Scientist: How does an antibody grip a surface that mixes greasy side chains, acidic groups and exposed backbone? The target is a YhzD-like protein from Bacillales.

Target sequence: MYHMTVFDLDGKVLYDEVLHANTDQEAKKVGYAWLSEHNHEDKPHRIFHTTGRLVSFKPHSFQLHQAKSS

Starting antibody Fv, numbered sequentially along each chain: VH: EVQLVESGGDLVKPGGSLKLSCAASRFTFSNNTMSWVRQTPDKRLEWVATILGLVNITYYPDSVKGRFTISRDNAKNTLYLQMSSLRSEDTAMYYCARNERSAMIYWGQGTSVTVSS VL: DVVMTQTPLSLPVSLGDQASISCRSSQSLLLIFGGSSLHWYLQKPGQSPKVLMYKASNRASGVSDRFSGSGSGTDFTLKISRVEAEDLGVYFCSQTYTLPYTFGAGTKLELK

Predicted starting complex, target first:
């Protein structure tokens, strides 16, 4: 079983749902489709298996902050 | 406002086939997760199929897997449900829906399918 | 499959009454940060279902603040503070935590 969490730049939770997938590749496809559908590709996220294995990760803040400041 | 209008419901014999359509307007169709849900004569709701927005990933319950295919034509803003090997238990009102936050936020008016000898 | 059990199946009321509808899931619907993948729909007579609440306690756009949802995990409640005629119909809960997505059998809110 896979989960995705997505945060805004202030750390507010934008998404906290189960991803219905059978493989790591399918979990990434499902999660990235949601991010694209909601225009949140620039937001920090995690996709992980319930065993704790991290499948995808986009870190918070420094690069997004620098892009906005430039 | 989002509008969803189903069509193609009919009376068919067991073993037959039918293709339902759902015309969508007032949103970017290709970016949205869409579902079919049916309401049987006893008024129970049953999820039938989901297709994800920007990818060709589809999901079905075991009751219809292998017999039903959800698809869409983004150029026509139309969602489809191809049904085959129809059974009497497939008799229902069929709704298309747009999902948001996993919930089915917008529903069409439904199209009626009757499978009878 | 996750079984969604609604009680009562029929709820006779007078206009102005408070109403409370229960939904119980056969397994936890709890998400990582405390939400639950539980949604409420209202089907008025002769109409298609319409979303009322999503993720247990969030009202959908345009839904009156007379409606409130509570609960987490396995036990959920929908409350109507003062029933109006437009609230009559069948209320369904549903889960989207795991496939297949499943619905409760419905609670019919009707006049005495």
């Amino acid at each position: 079983m896979y989960h995705m969490t997505v945060f805004d730049l202030d750390g507010k939770v934008l998404y906290d749902e189960v991803l219905h997938a059978n493989t790591d590749q399918e979990a990434k496809k499902v999660g990235y489709a949601w991010l694209s559908e909601h225009n949140h590709e620039d937001k920090p996220h995690r996709i992980f298996h319930t065993t704790g294995r991290l499948v995808s990760f986009k870190p918070h803040s420094f690069q997004l902050h620098q892009a906005k400041s430039s | 406002e989002v509008q969803l209008v189903e069509s193609g419901g009919d009376l068919v014999k067991p073993g037959g086939s039918l293709k339902l359509s759902c015309a969508a307007s007032r949103f970017t169709f290709s970016n949205n997760t869409m579902s079919w849900v049916r309401q049987t004569p006893d008024k129970r709701l049953e999820w039938v199929a989901t297709i994800l927005g920007l990818v060709n990933i589809t999901y079905y319950p075991d009751s219809v897997k292998g017999r039903f295919t959800i698809s869409r034509d983004n150029a026509k803003n139309t969602l489809y449900l191809q049904m085959s090997s129809l059974r009497s238990e497939d008799t229902a009102m069929y709704y298309c829906a747009r999902n948001e936050r996993s919930a089915m936020i917008y529903w069409g008016q439904g199209t009626s399918v009757t499978v009878s000898s | 499959d996750v079984v969604m059990t609604q009680t009562p199946l029929s709820l006779p009321v007078s206009l102005g009454d408070q109403a409370s509808i229960s939904c119980r899931s056969s397994q936890s619907l709890l998400l990582i940060f405390g939400g639950s993948s539980l949604h409420w729909y209202l089907q008025k007579p002769g109409q298609s279902p319409k979303v009322l609440m999503y993720k247990a306690s969030n009202r959908a756009s345009g839904v009156s603040d007379r409606f409130s949802g509570s609960g987490s995990g396995t036990d959920f409640t929908l409350k109507i503070s003062r029933v109006e005629a437009e609230d009559l119909g069948v209320y369904f809960c549903s889960q989207t935590y795991t496939l297949p997505y499943t619905f409760g059998a419905g609670t019919k809110l009707e006049l005495k």

Colleague: The heavy chain starts mainly against a helix around target V30 and A33, and the light chain against strands around target T5 and D16. Both reach target H20. All structures, and every verdict on binding, are computed rather than measured.

Scientist: Take heavy N to H at position 31. Is predicted binding stronger or weaker?

Colleague: Neither; about equal. Asparagine grazes target E37 and histidine rests against it, with no evident benefit. The starting design remains the current lead.

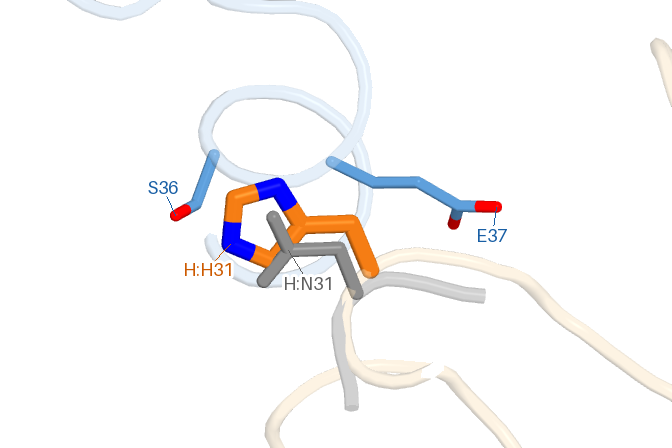
Heavy N to H at position 31 near target S36 and E37, with the old side chain gray, the new orange and the target blue. Here and below, any dashes link polar atoms that lie close in one sampled model; only those that persist from model to model count as bonds in the text.

Scientist: Would light F to A at position 33, with light S to T at 37, bind less well?

Colleague: Yes, less well, by prediction. Alanine keeps the backbone hydrogen bond to target D16 but loses the ring's contacts with target T5 and F7. Either residue at 37 only brushes target E17. Lost nonpolar packing is the likely cost, though the edits aren't separated.

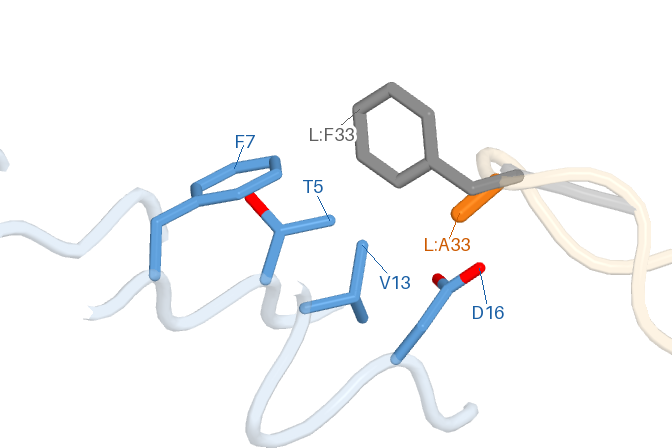
Light F to A at position 33 with target T5, F7, V13 and D16.

Scientist: Is light L to Y at position 99 bad news for binding?

Colleague: Yes, it's predicted to be. Leucine lies against target H20, whereas the tyrosine candidate has no reliable pose. The larger ring may not fit.

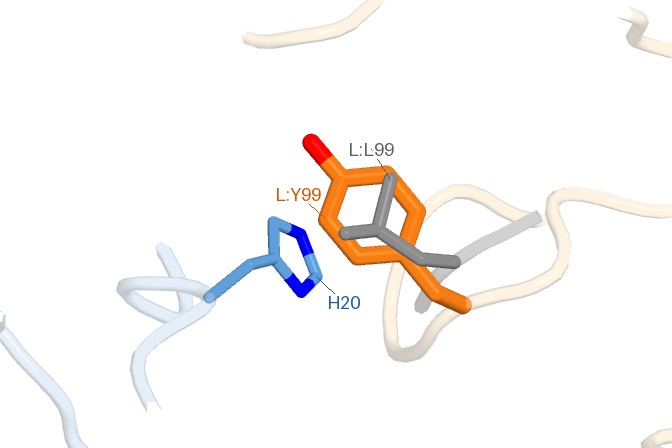
Light L to Y at position 99 beside target H20.

Scientist: Rate light L to R at position 99.

Colleague: Very harmful, the prediction says. Again the pose is uncertain. Both replacements are longer and more polar, so target H20 may favor a compact nonpolar neighbor here.

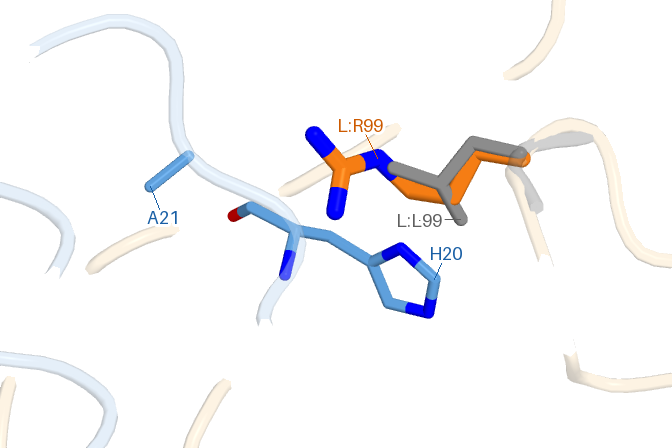
Light L to R at position 99, overlaid on the earlier pose, with target H20 and A21.

Scientist: Heavy V to T at position 55, with light Y to K at 101: stronger or weaker?

Colleague: Much weaker, as modelled. In the current lead, the valine touches target A33, and the tyrosine packs and hydrogen-bonds with target H20. This candidate adds a hydroxyl at one site and a charge at the other, but it can't be placed confidently, and either edit could be responsible.

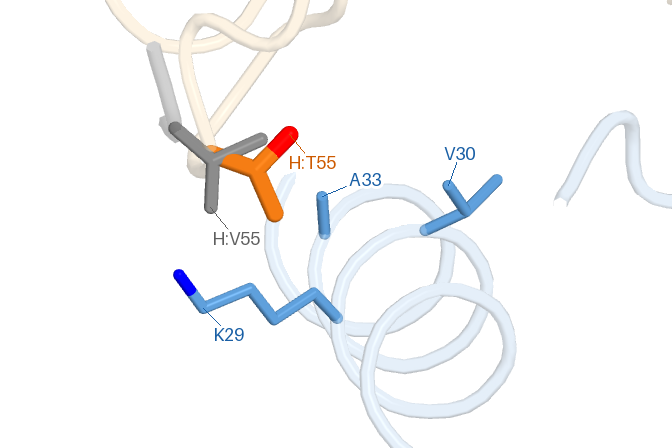
Heavy V to T at position 55, overlaid on the earlier pose, with target K29, V30 and A33.

Scientist: Would light S to T at position 37, with light Y to G at 97, bind less well?

Colleague: Yes, far less well in the prediction, with no trustworthy pose. The serine hardly meets target E17, while the tyrosine covers target M1 and V18. Glycine removes that cover and loosens the backbone, making it the likelier cause of the two.

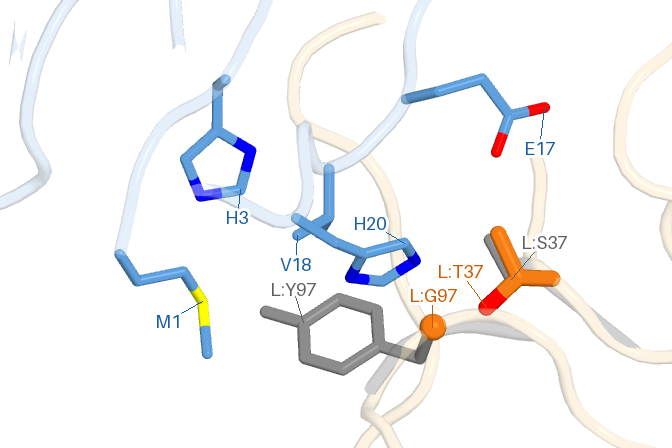
Light Y to G at position 97 and S to T at 37, overlaid on the earlier pose, with target M1, E17 and V18.

Scientist: Is heavy S to Y at position 102 bad news?

Colleague: No, neither good nor bad by prediction. Serine skims target E17; tyrosine reaches target H20. Heavy E100 also gains a hydrogen bond to target H38, and heavy R101 engages target L14 and Y15. Why this brings no gain is unclear.

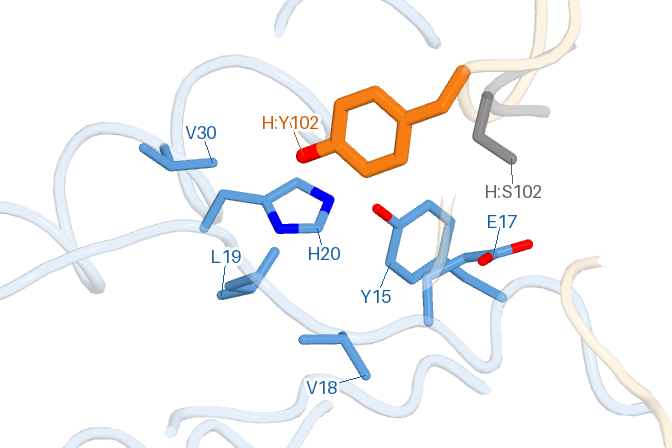
Heavy S to Y at position 102 near target E17, H20 and V30.

Scientist: Rate light Y to V at position 101.

Colleague: Computed to be neutral. The packing and hydrogen bond with target H20 disappear, but the backbone of light Y97 picks up a bond to that histidine, perhaps compensating. The starting design is still the current lead.

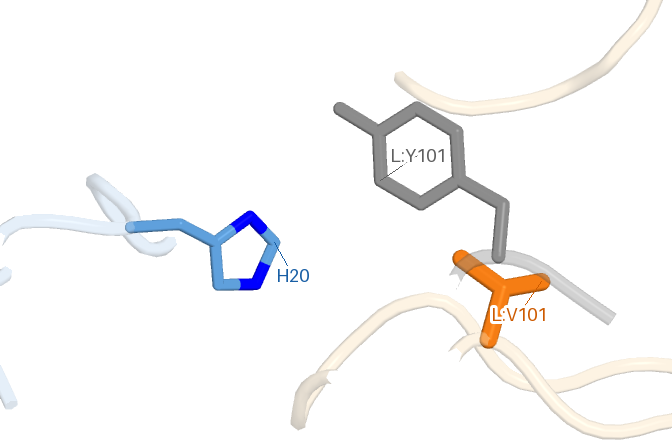
Light Y to V at position 101 beside target H20.

Scientist: Heavy R to N at position 101: stronger or weaker?

Colleague: Stronger, as predicted, so this becomes the current lead. Arginine only grazes target E17, without a salt bridge. Asparagine lightly touches target L14, Y15, E17 and W34. Shedding a poorly paired charge may help, but such faint contacts don't settle it.

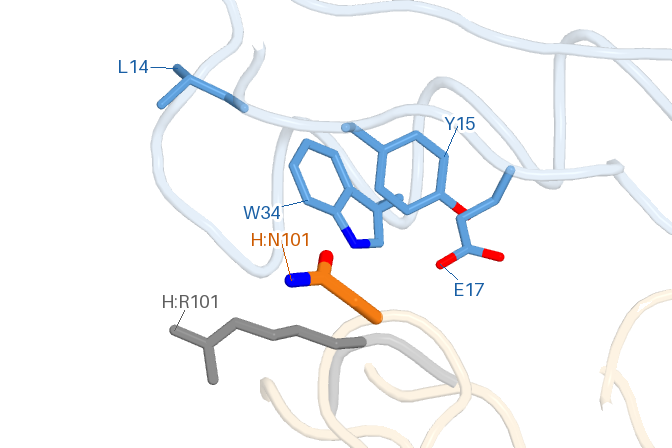
Heavy R to N at position 101 with target L14, Y15, E17 and W34.

Scientist: Would light Y to V at position 97 bind less well?

Colleague: Yes, it's expected to. Valine loses target M1 and merely brushes target V18 and H20. Together with the glycine candidate, this suggests that the patch needs a broad side chain to cover it.

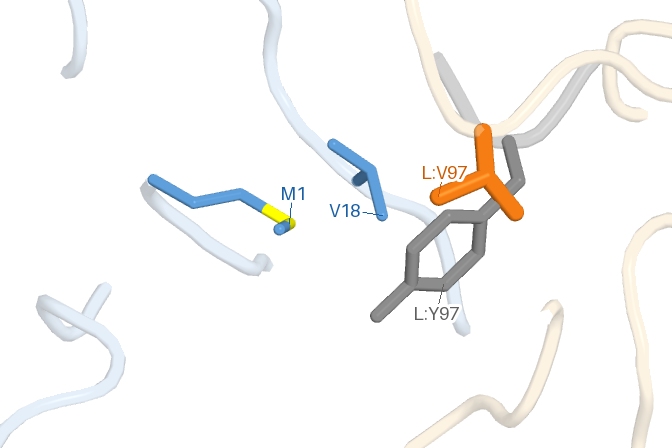
Light Y to V at position 97 with target M1 and V18.

Scientist: Is heavy N to R at position 31, with light T to R at 98, bad news?

Colleague: No, it's predicted good news, and both edits enter the current lead. Where asparagine rests on target E37, heavy R31 hydrogen-bonds to the backbone of target S36. Light 98 goes from grazing target H20 to lying against target M1, and heavy N101 settles onto target Y15. Arginine's reach may help at either site; this candidate can't say which.

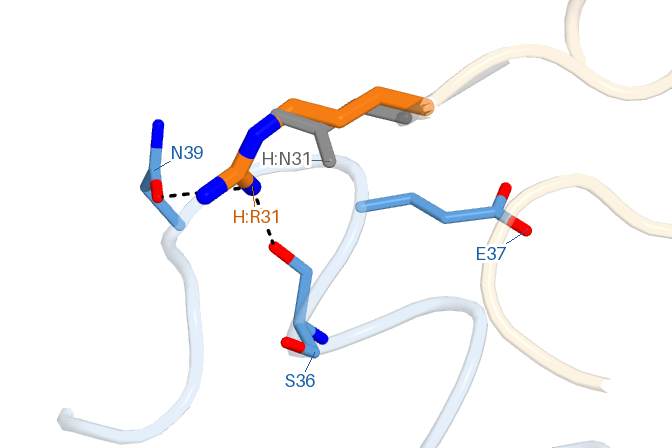
Heavy N to R at position 31 with target S36, E37 and N39.

Scientist: Rate heavy N to Y at position 101.

Colleague: Neutral, going by the prediction. In the current lead, asparagine contacts target Y15 and hydrogen-bonds to target W34; tyrosine just skims target L14 and E17. Those asparagine contacts seem dispensable, which fits the idea that removing arginine is what helps. Asparagine stays.

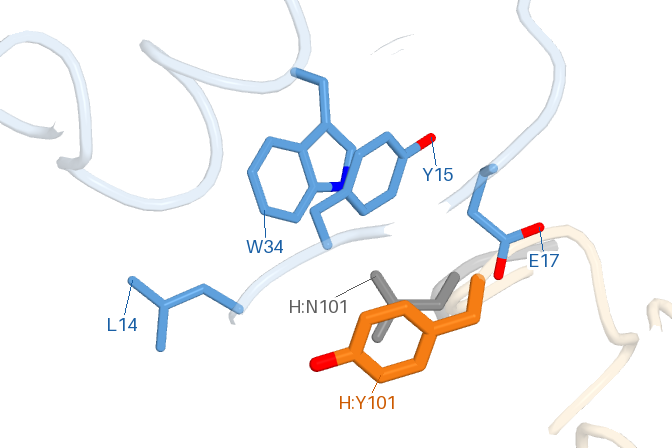
Heavy N to Y at position 101 with target L14, Y15, E17 and W34.

Scientist: Heavy I to L at position 105: stronger or weaker?

Colleague: Neither; the predictions are about equal. These similar side chains make no lasting contact with the target, and isoleucine stays.

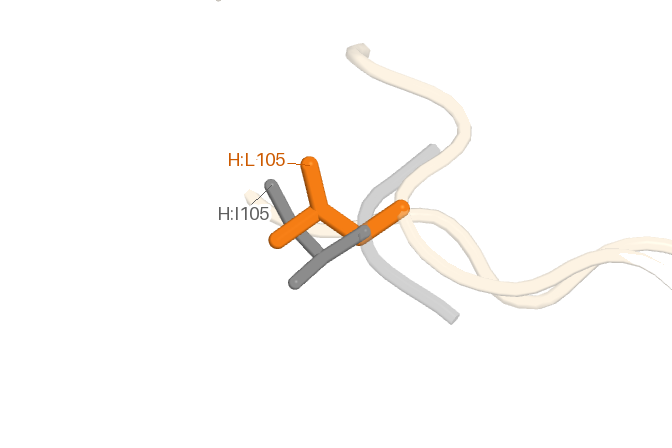
Heavy I to L at position 105, with no target residue close enough to draw.

Scientist: Would heavy T to R at position 33 bind less well?

Colleague: No, it's predicted to bind far better, and becomes the current lead. Threonine scarcely reaches target E37. Arginine forms a salt bridge with it, lies against target W34 and hydrogen-bonds to the backbone of target V30, which heavy I57 now also touches. Its length and charged tip plausibly satisfy several partners along the helix at once.

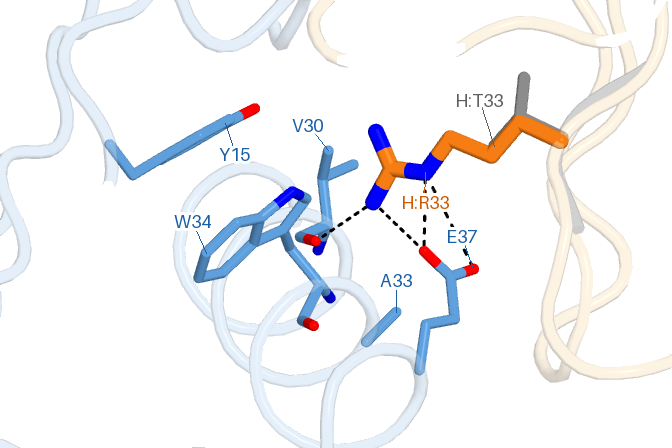
Heavy T to R at position 33 with target V30, A33, W34 and E37.

Scientist: Is light R to S at position 98 bad news?

Colleague: No, the computed binding hardly moves. Serine gives up target M1 and only brushes target H20. Arginine stays, but this hints that heavy R31 supplies the gain from their paired edit.

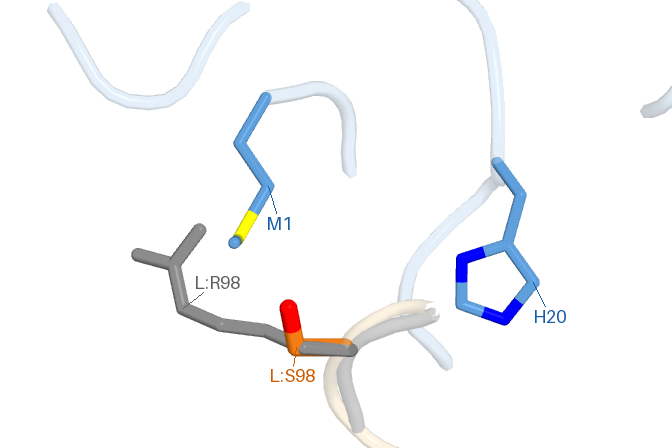
Light R to S at position 98 with target M1 and H20.

Scientist: Rate heavy V to N at position 55, with light I to Y at 32.

Colleague: Harmful, by prediction. Tyrosine keeps isoleucine's contacts with target H3, T5, F48 and D16, but asparagine loosens valine's hold on target K29 and A33. Heavy R33 and L52 lose their links to target V30, and heavy E100 its bond to target H38. The losses cluster on the helix, pointing toward the asparagine without isolating it.

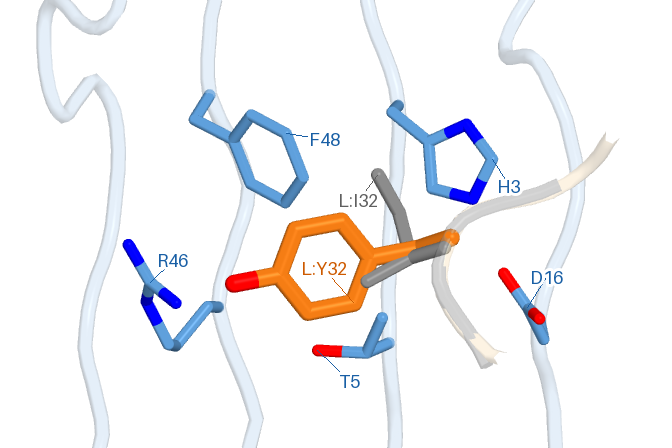
Light I to Y at position 32 with target H3, T5, D16 and F48.

Scientist: Which design comes out best overall?

Colleague: The current lead, with heavy R31, R33 and N101 and light R98. Its modelled interface is confident, and its predicted binding far exceeds that of the start.

Final sequence: VH: EVQLVESGGDLVKPGGSLKLSCAASRFTFSRNRMSWVRQTPDKRLEWVATILGLVNITYYPDSVKGRFTISRDNAKNTLYLQMSSLRSEDTAMYYCARNENSAMIYWGQGTSVTVSS VL: DVVMTQTPLSLPVSLGDQASISCRSSQSLLLIFGGSSLHWYLQKPGQSPKVLMYKASNRASGVSDRFSGSGSGTDFTLKISRVEAEDLGVYFCSQTYRLPYTFGAGTKLELK

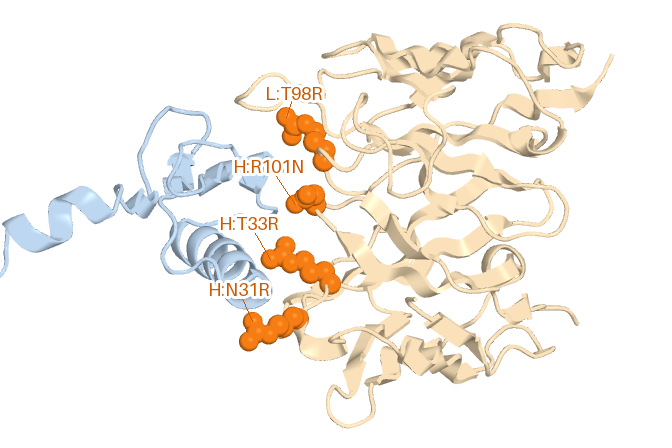
The final complex, target pale blue and binder pale orange, with side chains that differ from the start as orange spheres.

Scientist: So what does this target want from a binder?

Colleague: On the helix, the predictions favor a long, positive side chain at heavy 33 for target E37 and W34, probably another at heavy 31, and an uncharged residue at heavy 101. Nonpolar heavy L52, L54, V55 and I57 line that helix.

On the strands, they favor a broad ring at light 97 and probably at light 33, plus leucine at light 99 beside target H20. Light I32, F33 and K55 hydrogen-bond to target D16, and light K55 pairs with target E17, though those bonds go untested. Light 98 and heavy 102 and 105 tolerate the edits tried, as does light 101 with valine.

The predictions argue against shrinking light Y97 or putting longer, more polar residues at light 99. Less certainly, since the evidence comes from paired edits, they discourage trimming light F33, making heavy 55 polar or placing lysine at light 101.